# One Long Helix Against an Oily Patch: How Single Residues Shape a Binder

The surface that matters here is an oily one. Two helices of the target lie side by side, and between them they present a patch of greasy and aromatic side chains, with a few polar groups around it. The target is an ATP-binding protein from Parabacteroides, and the sequence below may be only one domain of it. The binder is a small protein of 83 residues: an acidic tail, a first helix, and a long second helix that covers most of the patch.

Everything said here about structure or binding, good or bad, came out of a structure prediction model; none of it was measured at a bench.

The target: MYSLFLYFLKQPGSLDIQKGLWLAGPVGTGKSTLMYIFSRFMQTLQRGFRVYVCSRITTEYTMHGDLSRYLDNAGWSSLGPVDMCFDEFGREPIPAKYFGNELNVMQHIFHIRYSYWQQYGLRTYVTTNLYPKDVERKYGDYIRDRRGEMFNLIELNGESRR

The starting design: DDDDLDLDDDDLDDATIERLVRAEMARVAALDAAYADDDDDDGRRAAARRDYRDEYYPFLEYYYRFLRRFRRRRRRRRRRRRQ

Predicted structure:
Amino acid sequence: MYSLFLYFLKQPGSLDIQKGLWLAGPVGTGKSTLMYIFSRFMQTLQRGFRVYVCSRITTEYTMHGDLSRYLDNAGWSSLGPVDMCFDEFGREPIPAKYFGNELNVMQHIFHIRYSYWQQYGLRTYVTTNLYPKDVERKYGDYIRDRRGEMFNLIELNGESRR
Amino acid sequence: DDDDLDLDDDDLDDATIERLVRAEMARVAALDAAYADDDDDDGRRAAARRDYRDEYYPFLEYYYRFLRRFRRRRRRRRRRRRQ
Repeated sequence: MYSLFLYFLKQPGSLDIQKGLWLAGPVGTGKSTLMYIFSRFMQTLQRGFRVYVCSRITTEYTMHGDLSRYLDNAGWSSLGPVDMCFDEFGREPIPAKYFGNELNVMQHIFHIRYSYWQQYGLRTYVTTNLYPKDVERKYGDYIRDRRGEMFNLIELNGESRR
Repeated sequence: DDDDLDLDDDDLDDATIERLVRAEMARVAALDAAYADDDDDDGRRAAARRDYRDEYYPFLEYYYRFLRRFRRRRRRRRRRRRQ
């Protein structure tokens, strides 16, 4: 917890402040709750980020065919894209459908977030229960290979006390 | 998915929160003390490791109080669904 606290404050610690977070672990390890709390806390400091559930993103695509809310953060900052958290990565339907079109929505978003990270240093946060093989199977080699470059990799084991 | 409340209902009262916060603060202080014994700390390393414990304590209180409110909201939603 202290390492994450320092990381979100962009202070020196055990985590690389230029990388995002990849929080992996079984269901019930408190990953999502932890990120919701940091999201709310950082918003109190005017340095916040929002948490988006991946399955809800695909639902919005299926209903409206529009991802602009998640790609350029329209309406959240006049300065362009901001840090974002994608919760429960890998639990969304793949592909998502909009009329005759099919899209691997989170794969598409990830490619753009990688570009923003390269260009602007914008950080992305992910919670998931996927193993690296599942990431490759669902999203391809590109995303699996970029995990180490773009993220601090954090494993939350089931030994958590709550 | 949120149906088992007997473990969650227990015990984020104020005394439990204070105990958990104090335990975490003691853990962090112990890490700092062990590290401080180790080298020339002639200011360069000390300046690079600003102590954020005064900022961390309020964050920990925020964390546990948020967690308690989250559990209370889940209980209210379950009661309304039974209505």

In that starting design, helix 2 of the binder did most of the work. Its Y52, E55, Y56, F59, Y62, Y63 and F66 ran along the target's M1, Y2, F5, L6 and Q11 on one side and I37, F38, R40 and F41 on the other. From helix 1, only the binder's V28 made a firm contact, against the target's Y2. Each mutant was compared with the parent, meaning the best design so far.

## The middle of the long helix

The first mutant carried F59Y. In the parent, F59 sat mid-helix with its ring buried among four target residues: M1, F5, F38 and F41. With F59Y, the binder may well bind the target far less avidly, according to the prediction, so the parent stayed. The model could no longer settle on a trustworthy arrangement of the two proteins, so there were no new contacts to read. Tyrosine is phenylalanine plus a hydroxyl, and the likely trouble is that polar group arriving among oily neighbors.

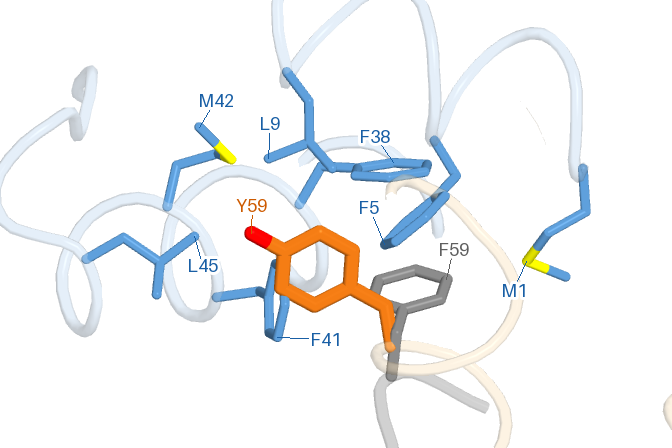
Close-up of F59Y laid onto the earlier design's pose, with the old side chain in gray, the new one in orange, and target residues including M1, F5, F38 and F41 in blue. These views use one predicted model apiece and draw its polar contacts as dashes; a bond that most other predictions lack is treated as absent in the text.

The next mutant carried R50N. R50 was on the same helix, but in the parent it had no steady contact with the target. R50N made predicted binding no different, and the parent was kept. N50 found no steady contact either. The binder did shift a little, and its L67 came to rest against the target's I37. Perhaps the plainest reading is that R50 had little to lose: swapping a charged side chain for a neutral one matters less where nothing is being held.

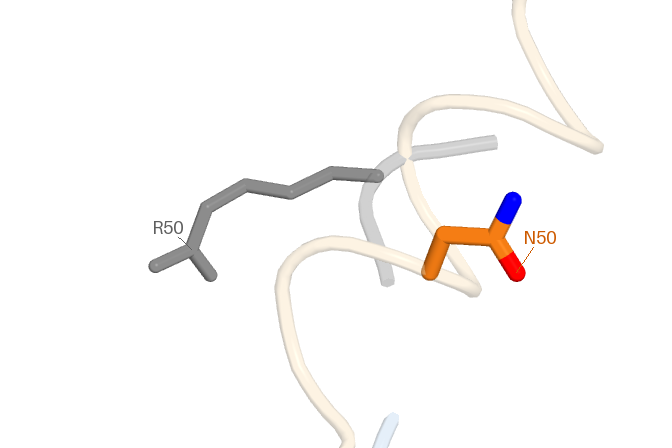
Close-up of R50N, with the old binder laid onto the new pose; no target residue is close enough to be drawn.

Then came Y56L. The parent's Y56 lay against the target's M1, Y2 and F5, and its side chain also made a hydrogen bond to the backbone of Y2. Relative to the parent, Y56L seemed, in the model, to strongly disfavor complex formation with the target. The parent stayed. Again the prediction gave no dependable pose, so L56 had no contacts we could trust. Leucine is oily enough for this neighborhood, but it has neither a ring nor a hydroxyl. Losing the hydrogen bond, the ring or both probably hurt, and this mutant cannot say which.

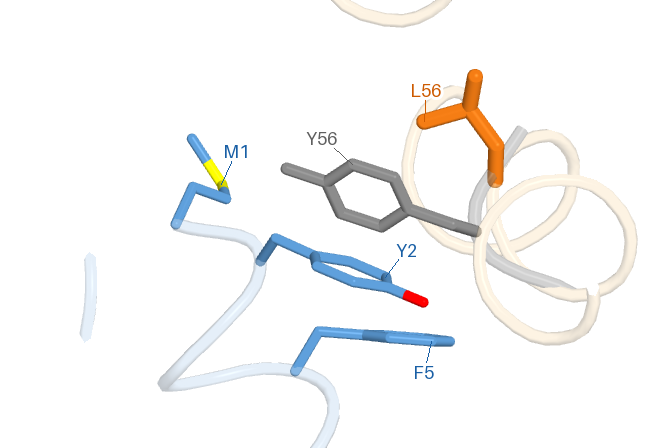
Close-up of Y56L laid onto the earlier design's pose, with the target's M1, Y2 and F5 drawn.

The following mutant carried three mutations at once: A48R, E55M and Y62F. In the parent, A48 had no steady contact, E55 rested on the target's F5, and Y62 lay against I37, R40 and F41. The interface with the target after these three mutations was plausibly more stable, by prediction, and the triple mutant became the new parent. The pose shifted. R48 came just within reach of the target's Q11, M55 settled on L9, and F62 kept the same three neighbors as the tyrosine before it. Part of the gain may come from an oily methionine replacing a charged glutamate beside an oily surface. But the three mutations arrived together, so the credit can't be divided among them.

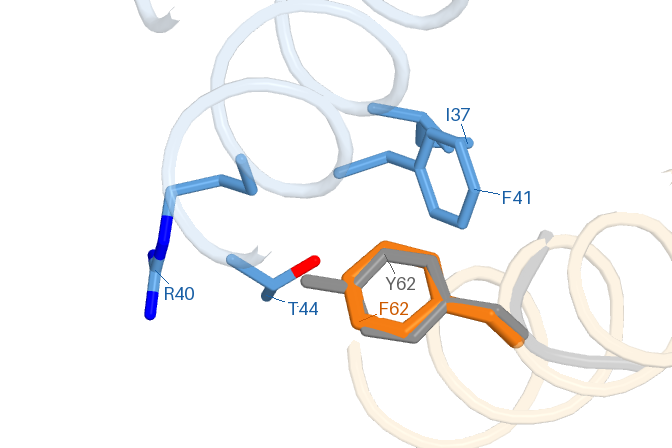
Close-up of Y62F, one of the three mutations, with the target's I37, R40, F41 and T44 drawn.

## Helix 1 and the acidic tail

Attention moved to helix 1 with R27F. In the parent, R27 only grazed the target's Y2. Where R27F was made, this binder's computed affinity slipped, and the parent was kept. F27 had no steady contact at all, so even that light touch on Y2 was gone. That is a small loss for a plain drop in the prediction, and the contacts do not fully explain it.

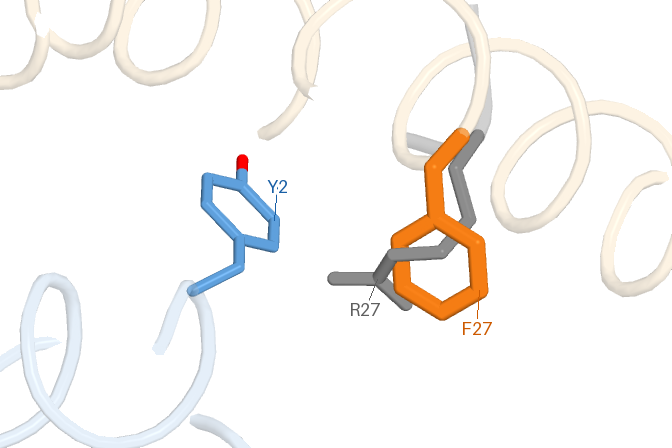
Close-up of R27F, with the target's Y2 drawn.

Next was D1A, at the very start of the binder's flexible tail. In the parent, D1 had no steady contact with the target. With D1A, the binder may well bind the target just as before, in the model's view, and the parent went unchanged. A1 touched nothing steadily either. Removing one negative charge probably mattered little in a tail that has so many others.

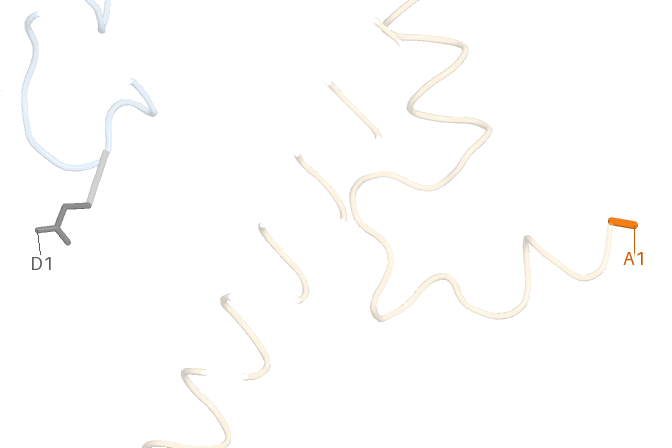
Close-up of D1A, with the old binder laid onto the new pose; no target residue is close enough to be drawn.

## Down the long helix, and back to the tail

The next mutant carried F66M, farther along helix 2. The parent's F66 lay against the target's I37 and R40. F66M made predicted binding stronger, and it was carried forward into a new parent. M66 kept hold of I37 and picked up Y36 in place of R40. Methionine is still oily but more flexible than a phenylalanine ring, which may have let it fit this stretch better.

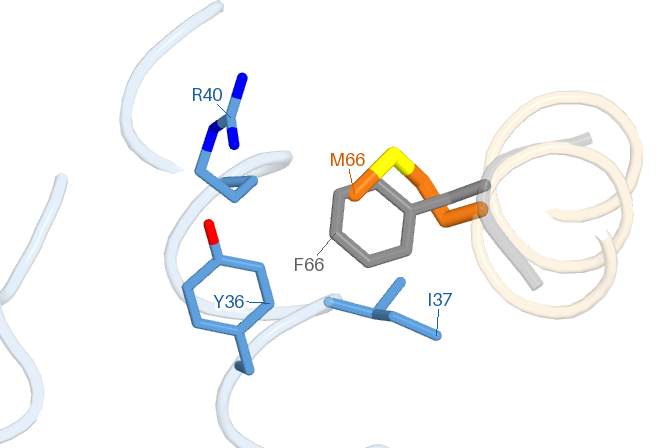
Close-up of F66M, with the target's Y36, I37 and R40 drawn.

Y63F followed, on the same helix. The parent's Y63 packed against the target's M1 and I37. Relative to the parent, Y63F seemed to leave predicted complex formation with the target unaffected, so the tyrosine stayed. F63 kept both contacts and added L34. The tyrosine's hydroxyl had made no hydrogen bond to the target in the model, which may be why it could go without cost. The contrast with position 59 is worth holding on to: phenylalanine and tyrosine are near twins, yet the exchange mattered greatly at one site and hardly at all at the other.

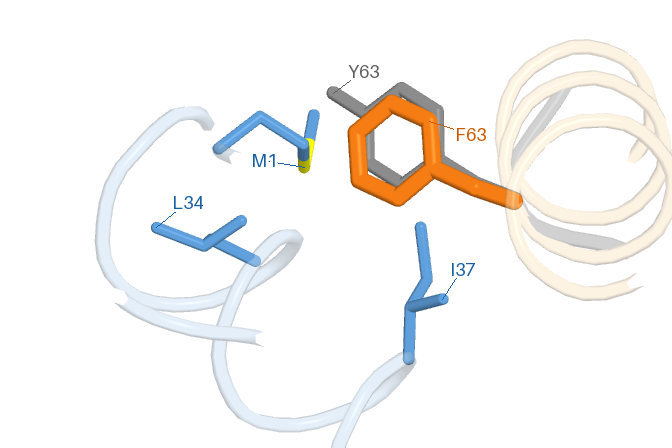
Close-up of Y63F, with the target's M1, L34 and I37 drawn.

Back in the tail, the next mutant carried D11E. The parent's D11 had no steady contact with the target. The interface after D11E was plausibly as stable as before, again by prediction, and the parent stood. E11 made no steady contact either. Both residues carry a negative charge, so little of the chemistry had changed.

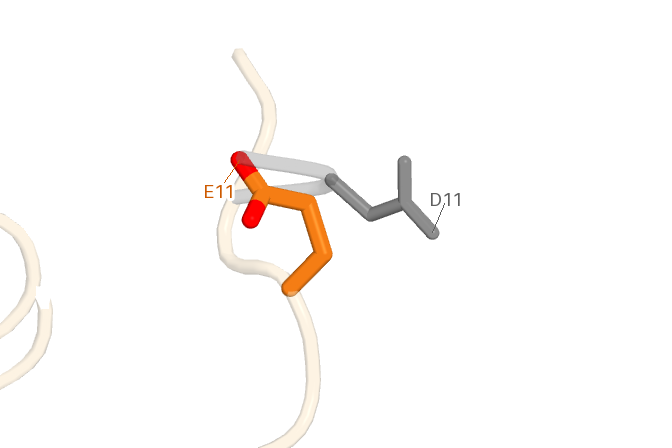
Close-up of D11E; no target residue is close enough to be drawn.

Another triple mutant came next, with R27N and R49Y alongside F59H. In the parent, R27 and R49 each brushed the target's Y2, while F59 was still buried among M1, F5, F38 and F41. Where these three mutations were made, this binder's modeled affinity slipped badly, and the parent was kept. No reliable pose came out, so none of the three new side chains could be placed. Histidine is more polar than phenylalanine, which fits the idea that this oily pocket resists polarity. Still, with three mutations made together, the blame can't be pinned on F59H alone.

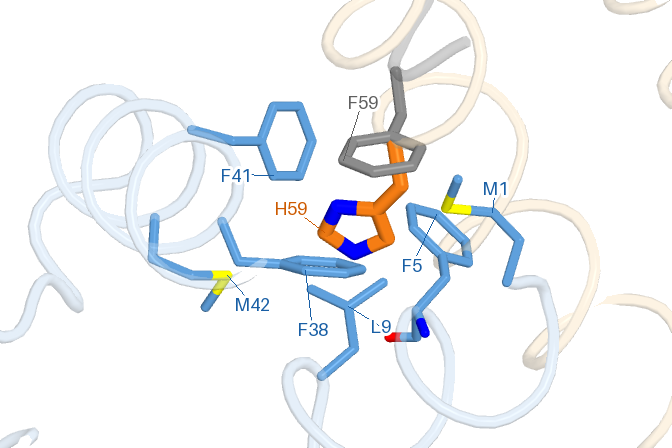
Close-up of F59H, one of the three mutations, laid onto the earlier design's pose, with target residues including M1, F5, F38 and F41 drawn.

F70I came next, one helical turn past position 66. The parent's F70 rested on the target's I37. With F70I, the binder may well bind the target more avidly, the model suggested, and this mutant became the new parent. I70 stayed on I37 and also reached Y36. Isoleucine is smaller than phenylalanine but just as much at home on an oily surface, and that seems to have suited this spot.

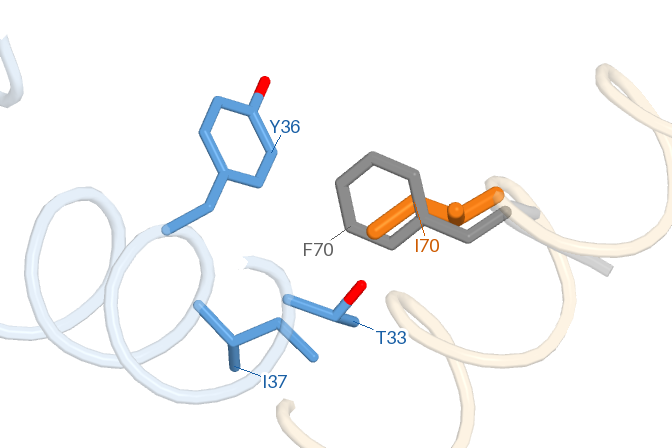
Close-up of F70I, with the target's T33, Y36 and I37 drawn.

## Against the target's first helix

Helix 1 came up again with E24M. In the parent, E24 made only glancing contact with the target's M1 and Y2. E24M made predicted binding much weaker, and the parent was kept. M24 did find a partner, the target's F41, but the whole binder shifted. V28 lost its contact with Y2, and Y52 lost both its packing on L6 and its hydrogen bond to Q11. It looks as though one new oily contact was paid for with several old ones.

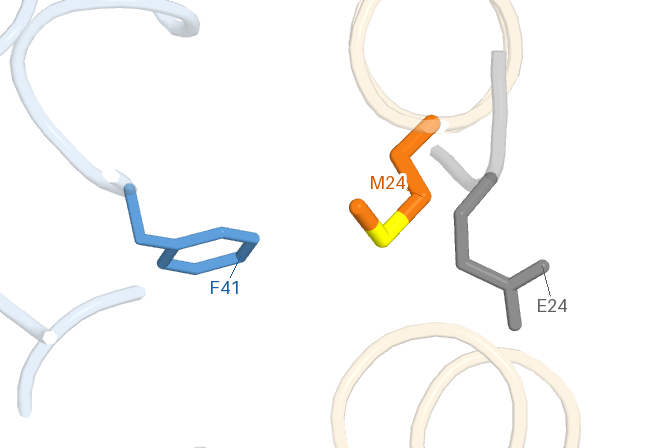
Close-up of E24M, with the old binder laid onto the new pose and the target's F41 drawn.

The next mutant carried Y52L, near the start of helix 2. The parent's Y52 lay against the target's L6, L9 and Q11, and it also made a hydrogen bond to Q11. Relative to the parent, Y52L seemed to favor complex formation with the target, at least in the computation, and it was carried forward. L52 kept L6 and Q11 but gave up both L9 and the hydrogen bond. On paper that is a loss, so the contact list does not explain the gain. One possibility is that a purely oily side chain simply suits the neighborhood of L6 better.

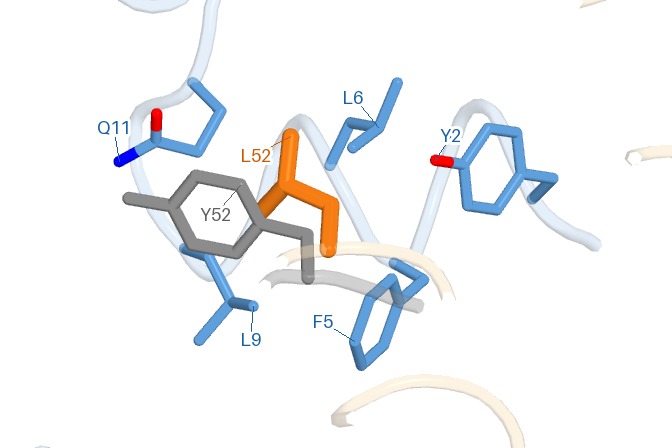
Close-up of Y52L, with the target's Y2, F5, L6, L9 and Q11 drawn.

Then position 24 returned, this time as E24F. The parent's E24 was still only skimming the target's M1 and Y2. The interface after E24F was plausibly far less stable, by prediction, and the glutamate stayed. F24 went to the target's F41, and the pose moved with it. There were gains: the binder's V21 met T44, V28 met L45, and D32 formed a salt bridge with R47. But V28 lost Y2, as it had with methionine. An oily side chain at 24 seems to draw the binder into a different and poorer arrangement, even one with new contacts to show for it.

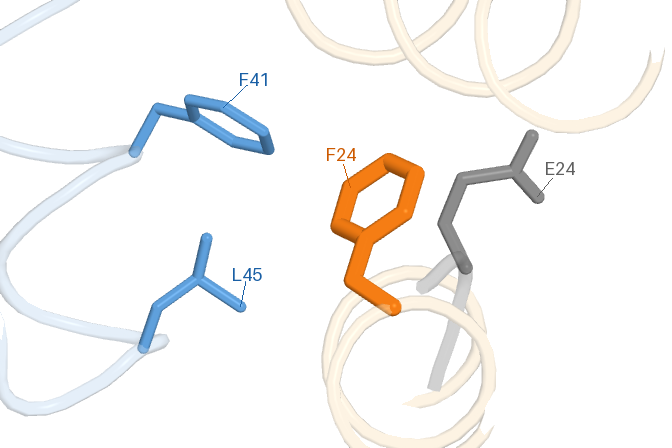
Close-up of E24F, with the old binder laid onto the new pose and the target's F41 and L45 drawn.

The last mutant carried F59L. The parent's F59 was where it had always been, among the target's M1, F5, F38 and F41. Where F59L was made, this binder's predicted affinity slipped severely, and the parent was kept. Once more, the model offered no pose worth trusting. Leucine is oily, so polarity cannot be the complaint here. The likelier loss is the aromatic ring.

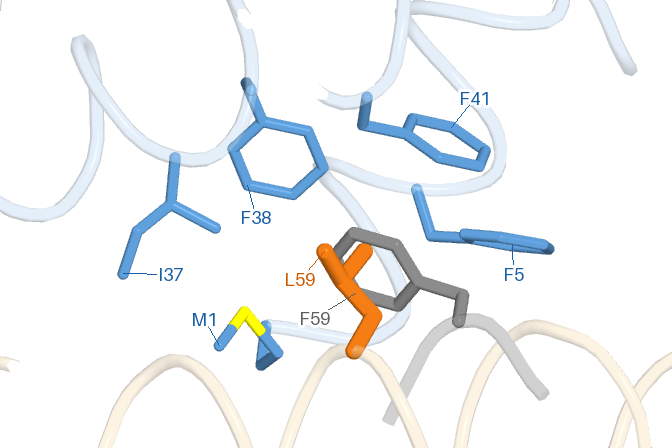
Close-up of F59L, with the target's M1, F5, I37, F38 and F41 drawn.

## The design that remained

The overall best was therefore the parent that came out of Y52L. It carried six mutations relative to the start: A48R, Y52L, E55M, Y62F, F66M and F70I.

The final design: DDDDLDLDDDDLDDATIERLVRAEMARVAALDAAYADDDDDDGRRAARRRDLRDMYYPFLEFYYRMLRRIRRRRRRRRRRRRQ

It was predicted to bind far better than the starting design, with a confidently modeled interface. Some contacts had grown in along the way. The binder's R48 now made a hydrogen bond to the target's Q11, and R74 made one to T33. In the tail, the side chain of D2 formed a salt bridge with K31 and a hydrogen bond to the backbone of G28, both part of the loop region that typically grips ATP's phosphates in proteins of this kind. The backbones of D1 and D2 each made a hydrogen bond to E88, although D1's own negative charge sat uncomfortably close to that glutamate.

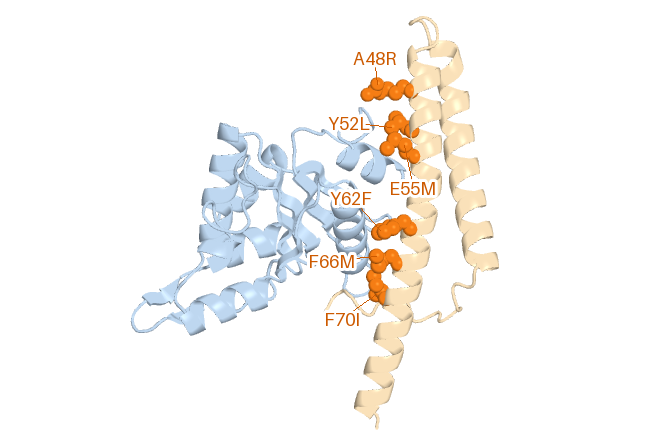
The whole final complex, with the target in pale blue, the binder in pale orange, and the side chains that differ from the start as orange spheres.

## What this target wants from a binder

The predictions favor a long helix laid along the oily patch, with two aromatic residues at its center. Position 59 wants phenylalanine: tyrosine and leucine each failed alone, and histidine failed in company, so the site seems to need a ring without added polarity. Position 56 wants its tyrosine, which offers both a ring and a hydrogen bond to the backbone of the target's Y2. Leucine could not replace it.

Around that center, the predictions favor slimmer oily side chains: leucine at 52, methionine at 66 and isoleucine at 70, each better than the aromatic it replaced. Position 63 accepted tyrosine or phenylalanine equally. Arginine at 48, methionine at 55 and phenylalanine at 62 belong to a winning set, but their separate worth is unknown.

On helix 1, what to avoid is clearer than what to seek. Large oily residues at 24 pulled the binder out of place, so glutamate is the safer choice there, and arginine at 27 did better than phenylalanine. Positions 1, 11 and 50 tolerated the changes made to them, though D1 was tested before its backbone contact with E88 appeared. The binder's D2, V28 and R74 look useful in the final model, but they were never mutated, so their value is still a guess.

The broader lesson is that a greasy surface does not reward grease everywhere. What counted, in these predictions, was the right shape at each position and a pose that stayed put.